The target is the bacterial protein GlcG. The site is a largely helical surface that mixes nonpolar, polar and charged side chains.

Target sequence: MTMITMDEARALITFAQTEAVKIGKPMTVVVVDTGGFVVCTDRMDGARPLTPSIAHAKAYTAAIMQRPTHMLKGWAESQPGFFAQIATMGHQPIVATDGGLTLKRDGEILGGIGISGGFGHEDEEICLAALNGLGYDTNFAQWNDLRQKPKG

Starting nanobody (VHH) sequence: EVQLLESGGGLVQAGDSLRLSCAASGRTSSLLLMGWFRQAPGKEREFVAAIFVKVNFKYYADSVKGRFTISRDNAKNTVYLQMNSLKPEDTAIYYCAAAPASGVLVINDPNSYNYWGQGTQVTVSS

Backbone model:
Amino acid sequence: MTMITMDEARALITFAQTEAVKIGKPMTVVVVDTGGFVVCTDRMDGARPLTPSIAHAKAYTAAIMQRPTHMLKGWAESQPGFFAQIATMGHQPIVATDGGLTLKRDGEILGGIGISGGFGHEDEEICLAALNGLGYDTNFAQWNDLRQKPKG
Amino acid sequence: EVQLLESGGGLVQAGDSLRLSCAASGRTSSLLLMGWFRQAPGKEREFVAAIFVKVNFKYYADSVKGRFTISRDNAKNTVYLQMNSLKPEDTAIYYCAAAPASGVLVINDPNSYNYWGQGTQVTVSS
């Protein structure tokens, strides 16, 4: 097992920032390790002040829950009391929104990436592009919560 | 301090191939990106391609995708630009550029790059 390296995290962030510039929206990008601790974070000039906290929560959630943050939406809608409880159990909030992706390679979880600053779908599309560009696994369809399947 | 030395430019005909080289020397261990920009007469300098030197990720301008390939020789600390199916609009001075890992970097923005070569002329005749 290898941990995500600072060089990999820098490359992910640089790619993501380049894509954010293309759509004219300043963003904050956070890359975390498997424990959800920051490896690298950059806030673009003009990114709104809450974007570092939101991006960190997205990255944290993707790393700790071991799935893209958007896959948690069904649980958050069906079990809001549960998500209110778990939001305080770790060192960062658990969030069920777009824009957080698990960093995975060769079946191994390496951490998470989170972006905040655009619409949710824009944040997530940039994360996906960064993962594809650097050869991380983007096939998340097989990862479901083994304890509970997402509900429609 | 990093010095960049380009080579491989020249005059070719449309449809030909050419390979540019950029040898980096000095304090290269801090570099994140190496890449190529080009400037045609009367135009602004434009991004061509870049490579993340430590993780071998490659990024291309849309105008060259499928025709140009950037690569790196770790042993020689050298970056190459293989240019295939050359067109007259590829005529330009090609500059090698490099950026350390510092601050916010935008891959296709020349202002993100701290080190530049002197340039090599590529001329594609019709």
């Amino acid at each position: 097992m290898t941990m995500i390296t600072m060089d990999e995290a820098r490359a992910l962030i640089t790619f993501a920032q380049t894509e954010a510039v293309k759509i004219g929206k300043p963003m904050t990008v956070v890359v975390v390790d498997t424990g959800g601790f920051v490896v690298c974070t950059d806030r673009m000039d003009g990114a709104r002040p809450l974007t570092p906290s939101i991006a960190h929560a997205k990255a944290y959630t993707a790393a700790i829950m071991q799935r893209p943050t958007h896959m948690l939406k069904g649980w958050a809608e069906s079990q809001p009391g549960f998500f209110a409880q778990i939001a305080t159990m770790g060192h960062q909030p658990i969030v069920a929104t777009d824009g957080g992706l698990t960093l995975k390679r060769d079946g191994e979880i390496l951490g998470g990436i989170g972006i905040s600053g655009g619409f949710g779908h824009e944040d997530e599309e940039i994360c996906l592009a960064a993962l594809n560009g650097l050869g991380y696994d983007t096939n998340f369809a097989q990862w479901n919560d083994l304890r509970q399947k997402p509900k429609g | 301090e990093v010095q960049l030395l380009e080579s491989g430019g020249g005059l070719v005909q449309a449809g030909d191939s050419l390979r540019l080289s950029c040898a980096a020397s000095g304090r290269t261990s801090s570099l994140l990106l190496m890449g190529w920009f080009r400037q045609a007469p009367g135009k602004e300098r434009e991004f061509v391609a870049a490579i993340f030197v430590k993780v071998n990720f490659k990024y291309y301008a849309d105008s060259v995708k499928g025709r140009f390939t950037i690569s790196r020789d770790n042993a020689k600390n050298t970056v190459y630009l293989q240019m295939n199916s050359l067109k007259p609009e590829d005529t330009a001075i090609y500059y090698c550029a490099a950026a350390p890992a510092s601050g916010v970097l935008v891959i296709n923005d020349p202002n993100s790059y701290n080190y530049w070569g002197q340039g090599t002329q590529v001329t594609v005749s019709s």

All structures and binding effects here are computed predictions, not experimental findings. Numbering is sequential along each chain and follows no antibody scheme. Each round makes one substitution in the parent sequence, the best design so far, which stays unchanged unless a substitution is said to be carried forward.

## Round 1: F52Y

Binder Phe52, in CDR2, rests against target Ala11 and Thr14. The predicted effect of F52Y on binding, judged against the parent sequence, is a large reduction. The variant cannot be placed reliably, perhaps because the site has neither room nor a partner for the added hydroxyl.

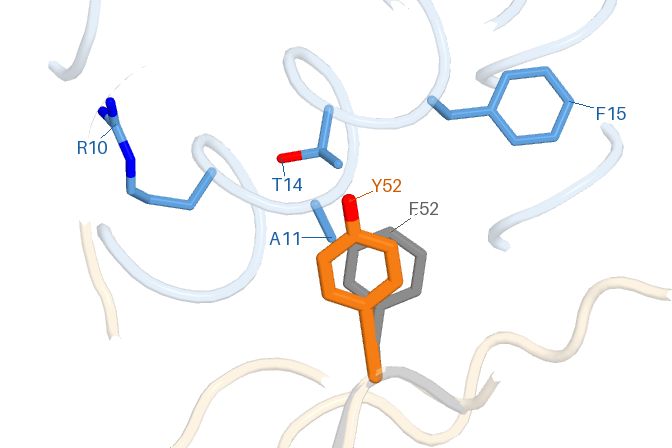
F52Y overlaid on the parent pose, with the old side chain gray, the new one orange and target Arg10, Ala11, Thr14 and Phe15 blue. Here and below, any dashes link polar atoms that lie close in one sampled model; the discussion ignores those that don't recur across predictions.

## Round 2: L32P

L32P replaces a CDR1 leucine that grazes target Thr14. The variant is predicted to fall far short of the parent sequence. No dependable binding geometry emerges, and proline may distort the loop backbone.

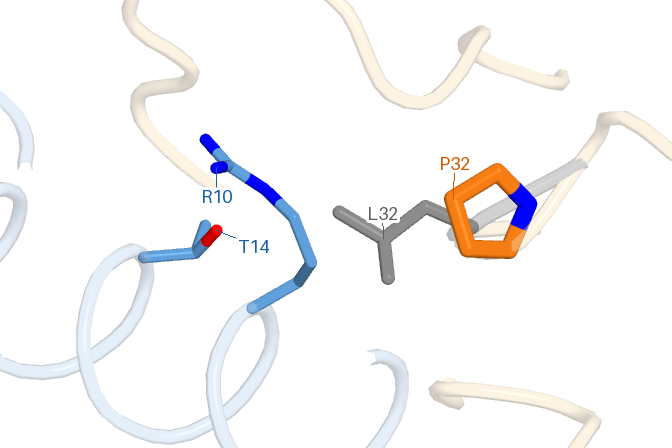
L32P with target Arg10 and Thr14.

## Round 3: L105V

In CDR3, Leu105 lightly contacts target Thr14, Gln17 and Thr18. L105V is predicted to bind more tightly than the parent sequence and is carried forward. Val105 settles against Thr14, as does binder Leu32, suggesting that the shorter, branched side chain lets both loops fit the helix more closely.

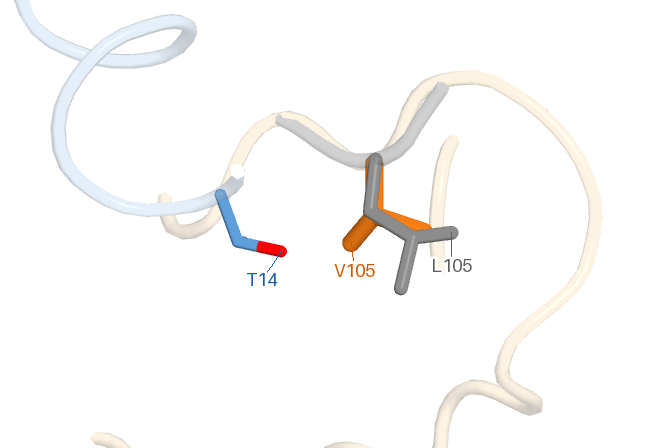
L105V with target Thr14.

## Round 4: L33N

Leu33 of CDR1 makes only glancing contact with target Thr14. With L33N, the complex is expected to form far less readily. Its geometry becomes uncertain. So slight a contact hardly explains this, but leucine may support the binder's own loops.

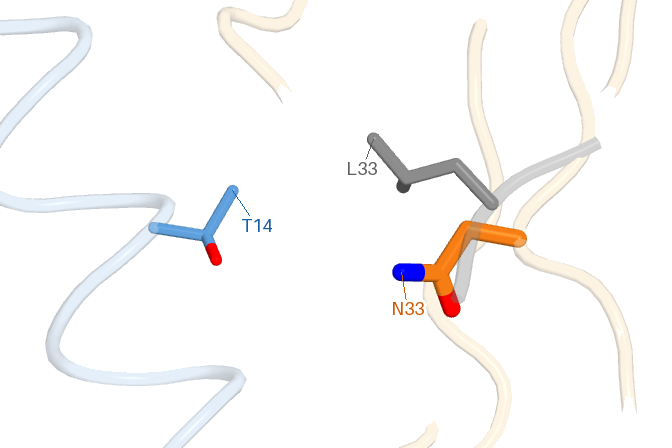
L33N overlaid on the parent pose, with target Thr14.

## Round 5: F57E

Phe57 of CDR2 lies against target Leu134. The computed effect of F57E is a large loss of binding. No reliable complex results, plausibly because a charged carboxylate is a poor replacement for a ring beside leucine.

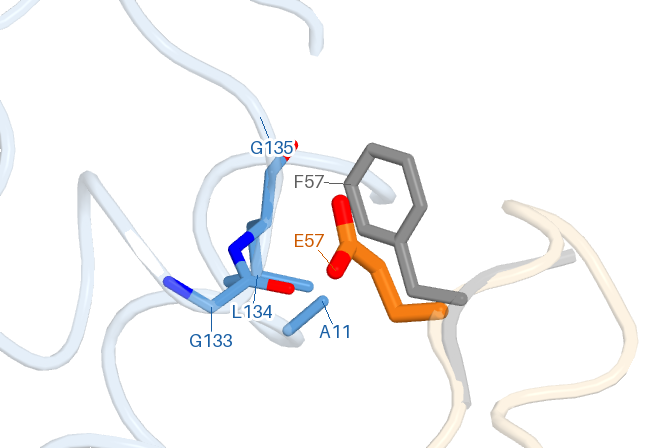
F57E overlaid on the parent pose, with target Ala11, Gly133, Leu134 and Gly135.

## Round 6: F52N

F52N replaces the CDR2 ring that covers target Ala11 and Thr14. In the prediction, this binder greatly underperforms the parent sequence. It finds no well-defined placement, and the small polar amide probably cannot supply the ring's nonpolar surface.

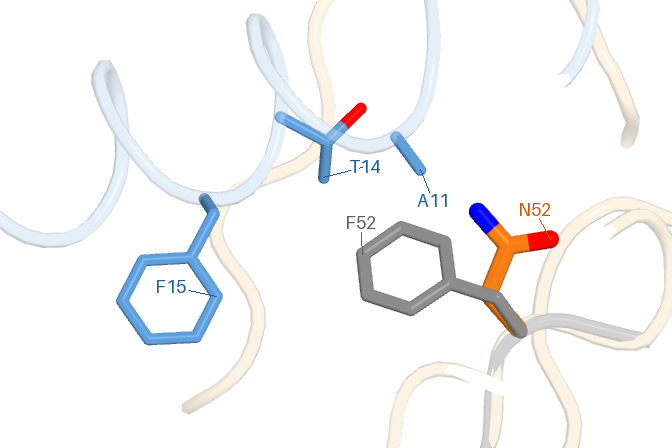
F52N overlaid on the parent pose, with target Ala11, Thr14 and Phe15.

## Round 7: N108E

Asn108 of CDR3 brushes target Thr18 and Lys22. Predicted binding for N108E is on par with the parent sequence. Glu108 forms a salt bridge with Lys22, whose benefit may be offset by the cost of removing water from the charges.

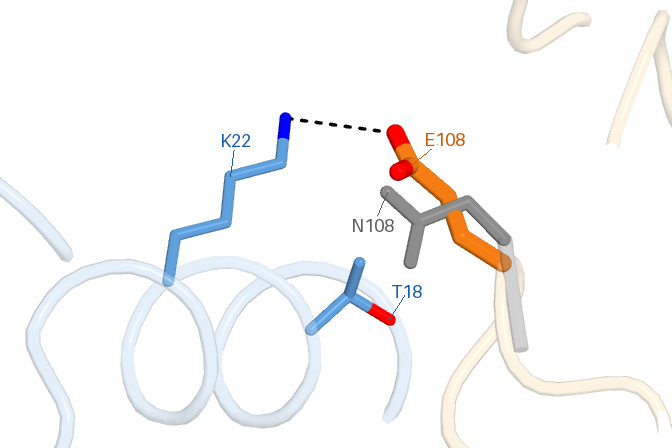
N108E with target Thr18 and Lys22.

## Round 8: N108A

N108A shortens the same asparagine beside target Thr18 and Lys22. The complex is expected to form less readily. Ala108 keeps only a marginal contact with Thr18, although binder Phe57 gains target Ala11. Together with N108E, this suggests that a polar group near Lys22 is useful.

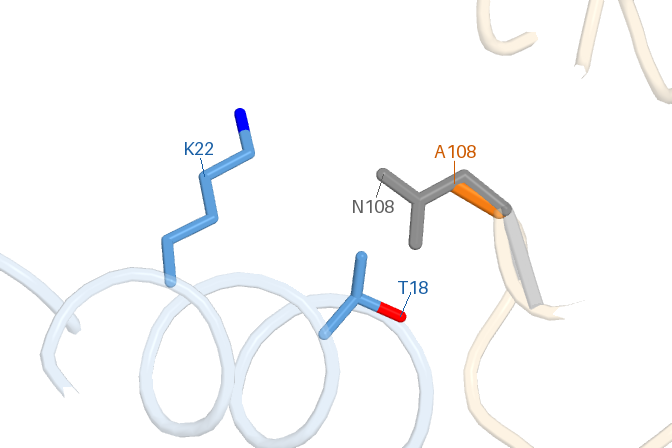
N108A with target Thr18 and Lys22.

## Round 9: Y59F

Tyr59 of CDR2 sits against target Phe15 and Thr18 and hydrogen-bonds to Glu19 and Lys22. The predicted effect of Y59F is neutral. Of these contacts, Phe59 retains only Phe15, while binder Phe57 gains target Ala11. The ring appears to matter more than the hydroxyl.

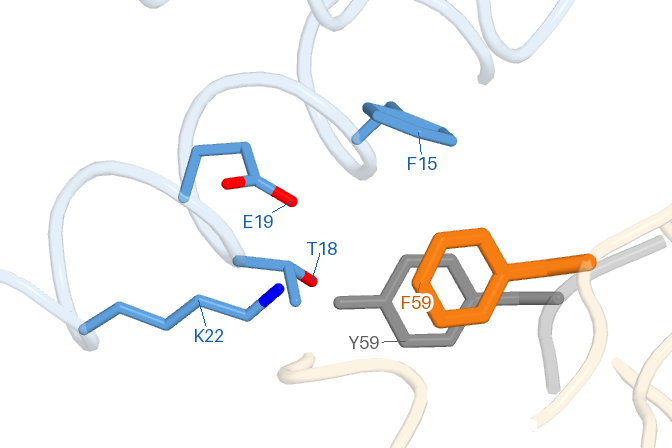
Y59F with target Phe15, Thr18, Glu19 and Lys22.

## Round 10: V104D

Val104 of CDR3 nestles against target Gln17 and Met44. V104D is computed to perform far worse than the parent sequence. The binder's placement becomes uncertain, probably because burying a charge against methionine is costly.

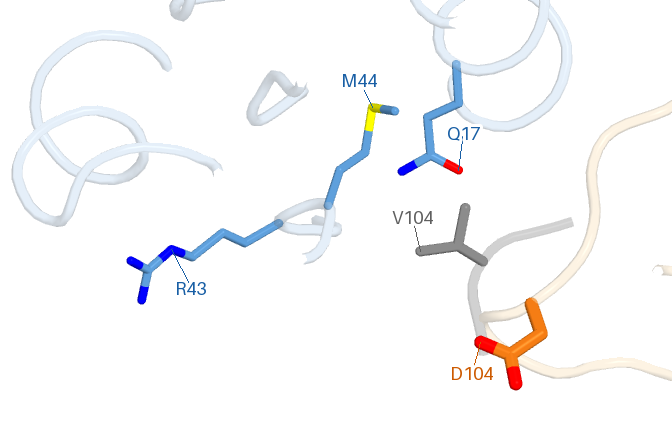
V104D overlaid on the parent pose, with target Gln17, Arg43 and Met44.

## Round 11: V55F

Val55 of CDR2 contacts target Asp7 and Glu8. V55F is predicted to bind more loosely than the parent sequence. Phe55 additionally reaches target Ala11, and binder Lys54 forms a salt bridge with Asp7, but binder Val104 loses target Gln17. The larger ring may shift the binder at the expense of CDR3.

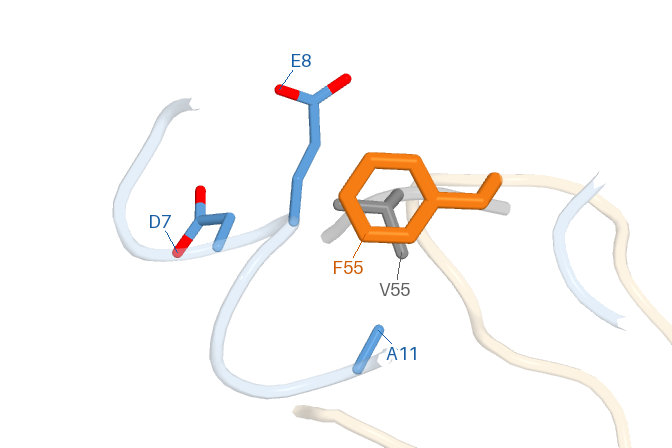
V55F with target Asp7, Glu8 and Ala11.

## Round 12: Y59W

Y59W enlarges the CDR2 residue that meets target Phe15 and Thr18 and hydrogen-bonds to Glu19 and Lys22. The modelled complex forms less readily. Trp59 contacts the same residues without the hydrogen bonds, and binder Val55 loses target Glu8. Since Y59F tolerates losing those bonds, bulk is the likelier cause.

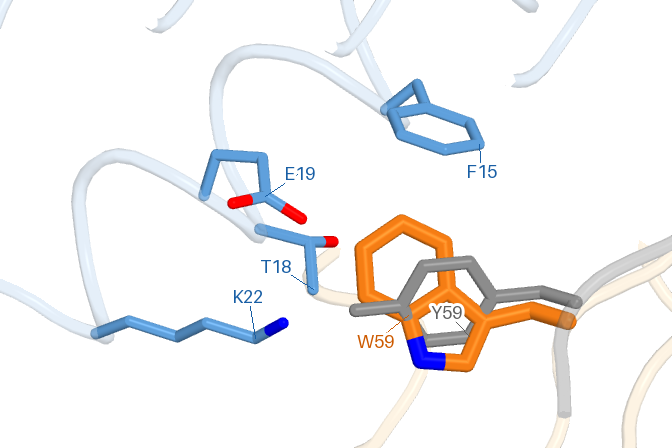
Y59W with target Phe15, Thr18, Glu19 and Lys22.

## Round 13: G103L

Gly103 of CDR3 has no persistent contact with the target. The predicted effect of G103L is a reduction in binding. Leucine finds no stable partner either, and neighboring Val104 loses target Gln17. Glycine may permit a loop shape that leucine disfavors.

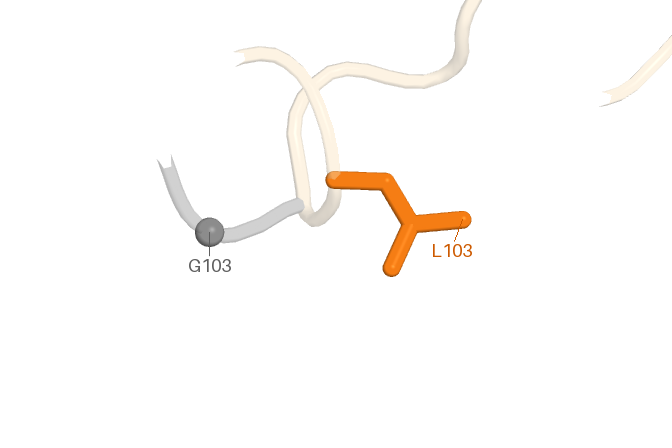
G103L with the parent binder overlaid on the new pose and no target residue near enough to draw.

## Round 14: A101L

Ala101 of CDR3 just reaches target Arg10. A101L is predicted to outperform the parent sequence and is carried forward. Leu101 lies against Arg10, plausibly using the nonpolar stretch of the arginine side chain. Elsewhere, binder Phe57 gains target Glu8 and Ala11, while binder Tyr59 loses target Thr18.

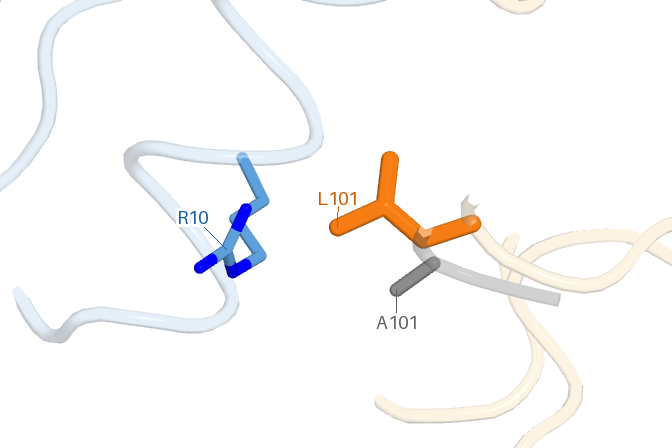
A101L with target Arg10.

## Round 15: F57Y

Phe57 of CDR2 now contacts target Glu8, Ala11, Leu134 and Tyr136. F57Y is predicted to bind about as tightly as the parent sequence. Tyr57 keeps these contacts and adds hydrogen bonds to target Glu8, Arg105 and Tyr136, while binder Tyr59 loses its bond to target Glu19. That loss and the cost of desolvating the hydroxyl may cancel the gain.

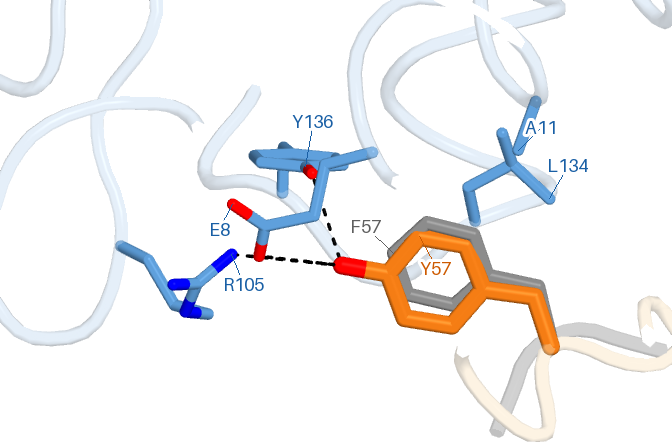
F57Y with target Glu8, Ala11, Arg105, Leu134 and Tyr136.

## Round 16: F52Y

F52Y is now made alongside L105V+A101L, where binder Phe52 still covers target Ala11 and Thr14. The complex is expected to form far less readily. Again no reliable geometry emerges, suggesting that the hydroxyl is a poor local fit with either version of CDR3.

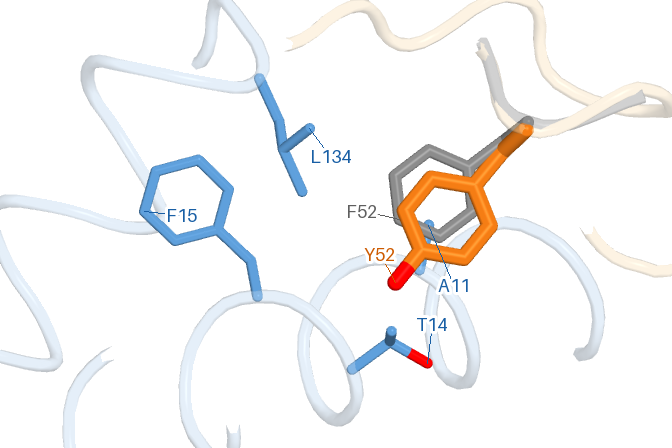
F52Y overlaid on the parent pose, with target Ala11, Thr14, Phe15 and Leu134.

## Round 17: I107V

Ile107 of CDR3 fits against target Thr14, Phe15 and Thr18, with a backbone hydrogen bond to Thr18. The predicted effect of I107V is a large reduction in binding. Val107 keeps its packing and bond with Thr18 but loses Thr14 and Phe15, so isoleucine's extra carbon appears to fill an important space.

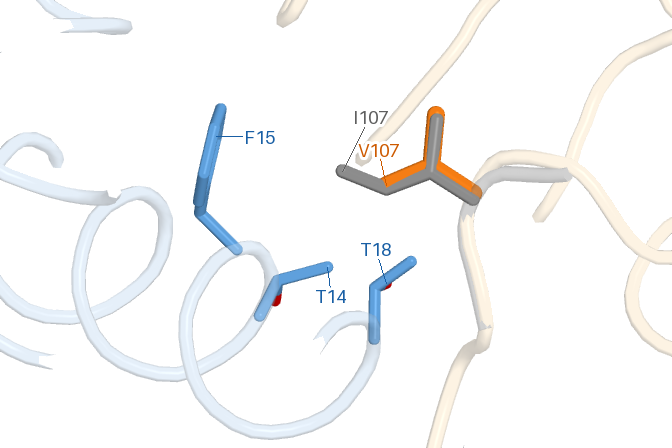
I107V with target Thr14, Phe15 and Thr18.

## Final design and target preferences

The best design is L105V+A101L. It is predicted to bind far better than the starting nanobody, and its interface is modelled with confidence.

Final sequence: EVQLLESGGGLVQAGDSLRLSCAASGRTSSLLLMGWFRQAPGKEREFVAAIFVKVNFKYYADSVKGRFTISRDNAKNTVYLQMNSLKPEDTAIYYCAAAPLSGVVVINDPNSYNYWGQGTQVTVSS

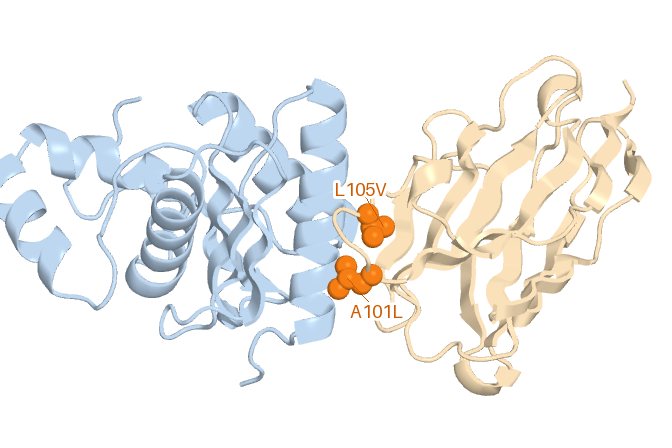
The final complex, with the target pale blue, the binder pale orange and the L105V+A101L side chains as orange spheres.

The predictions favor closely fitted nonpolar side chains along the target helix bearing Ala11, Thr14, Phe15 and Thr18. Binder Phe52 and Ile107 are central, and even conservative substitutions there fare much worse. Around them, the favored binder has valine at 105 against Thr14, valine at 104 against Met44, leucine at 101 against Arg10, and phenylalanine or tyrosine at 57 and 59. It keeps Leu32, Leu33 and Gly103, which may shape the loops, and a polar residue at 108 near target Lys22.

The predictions disfavor acidic residues at binder positions 57 and 104, polar groups at 33 and 52, proline at 32, a shorter side chain at 107, and added bulk at 55, 59 and 103. Extra salt bridges and hydrogen bonds bring no net predicted gain in the variants tried, whereas both improvements come from resizing an aliphatic CDR3 side chain that made only light contact.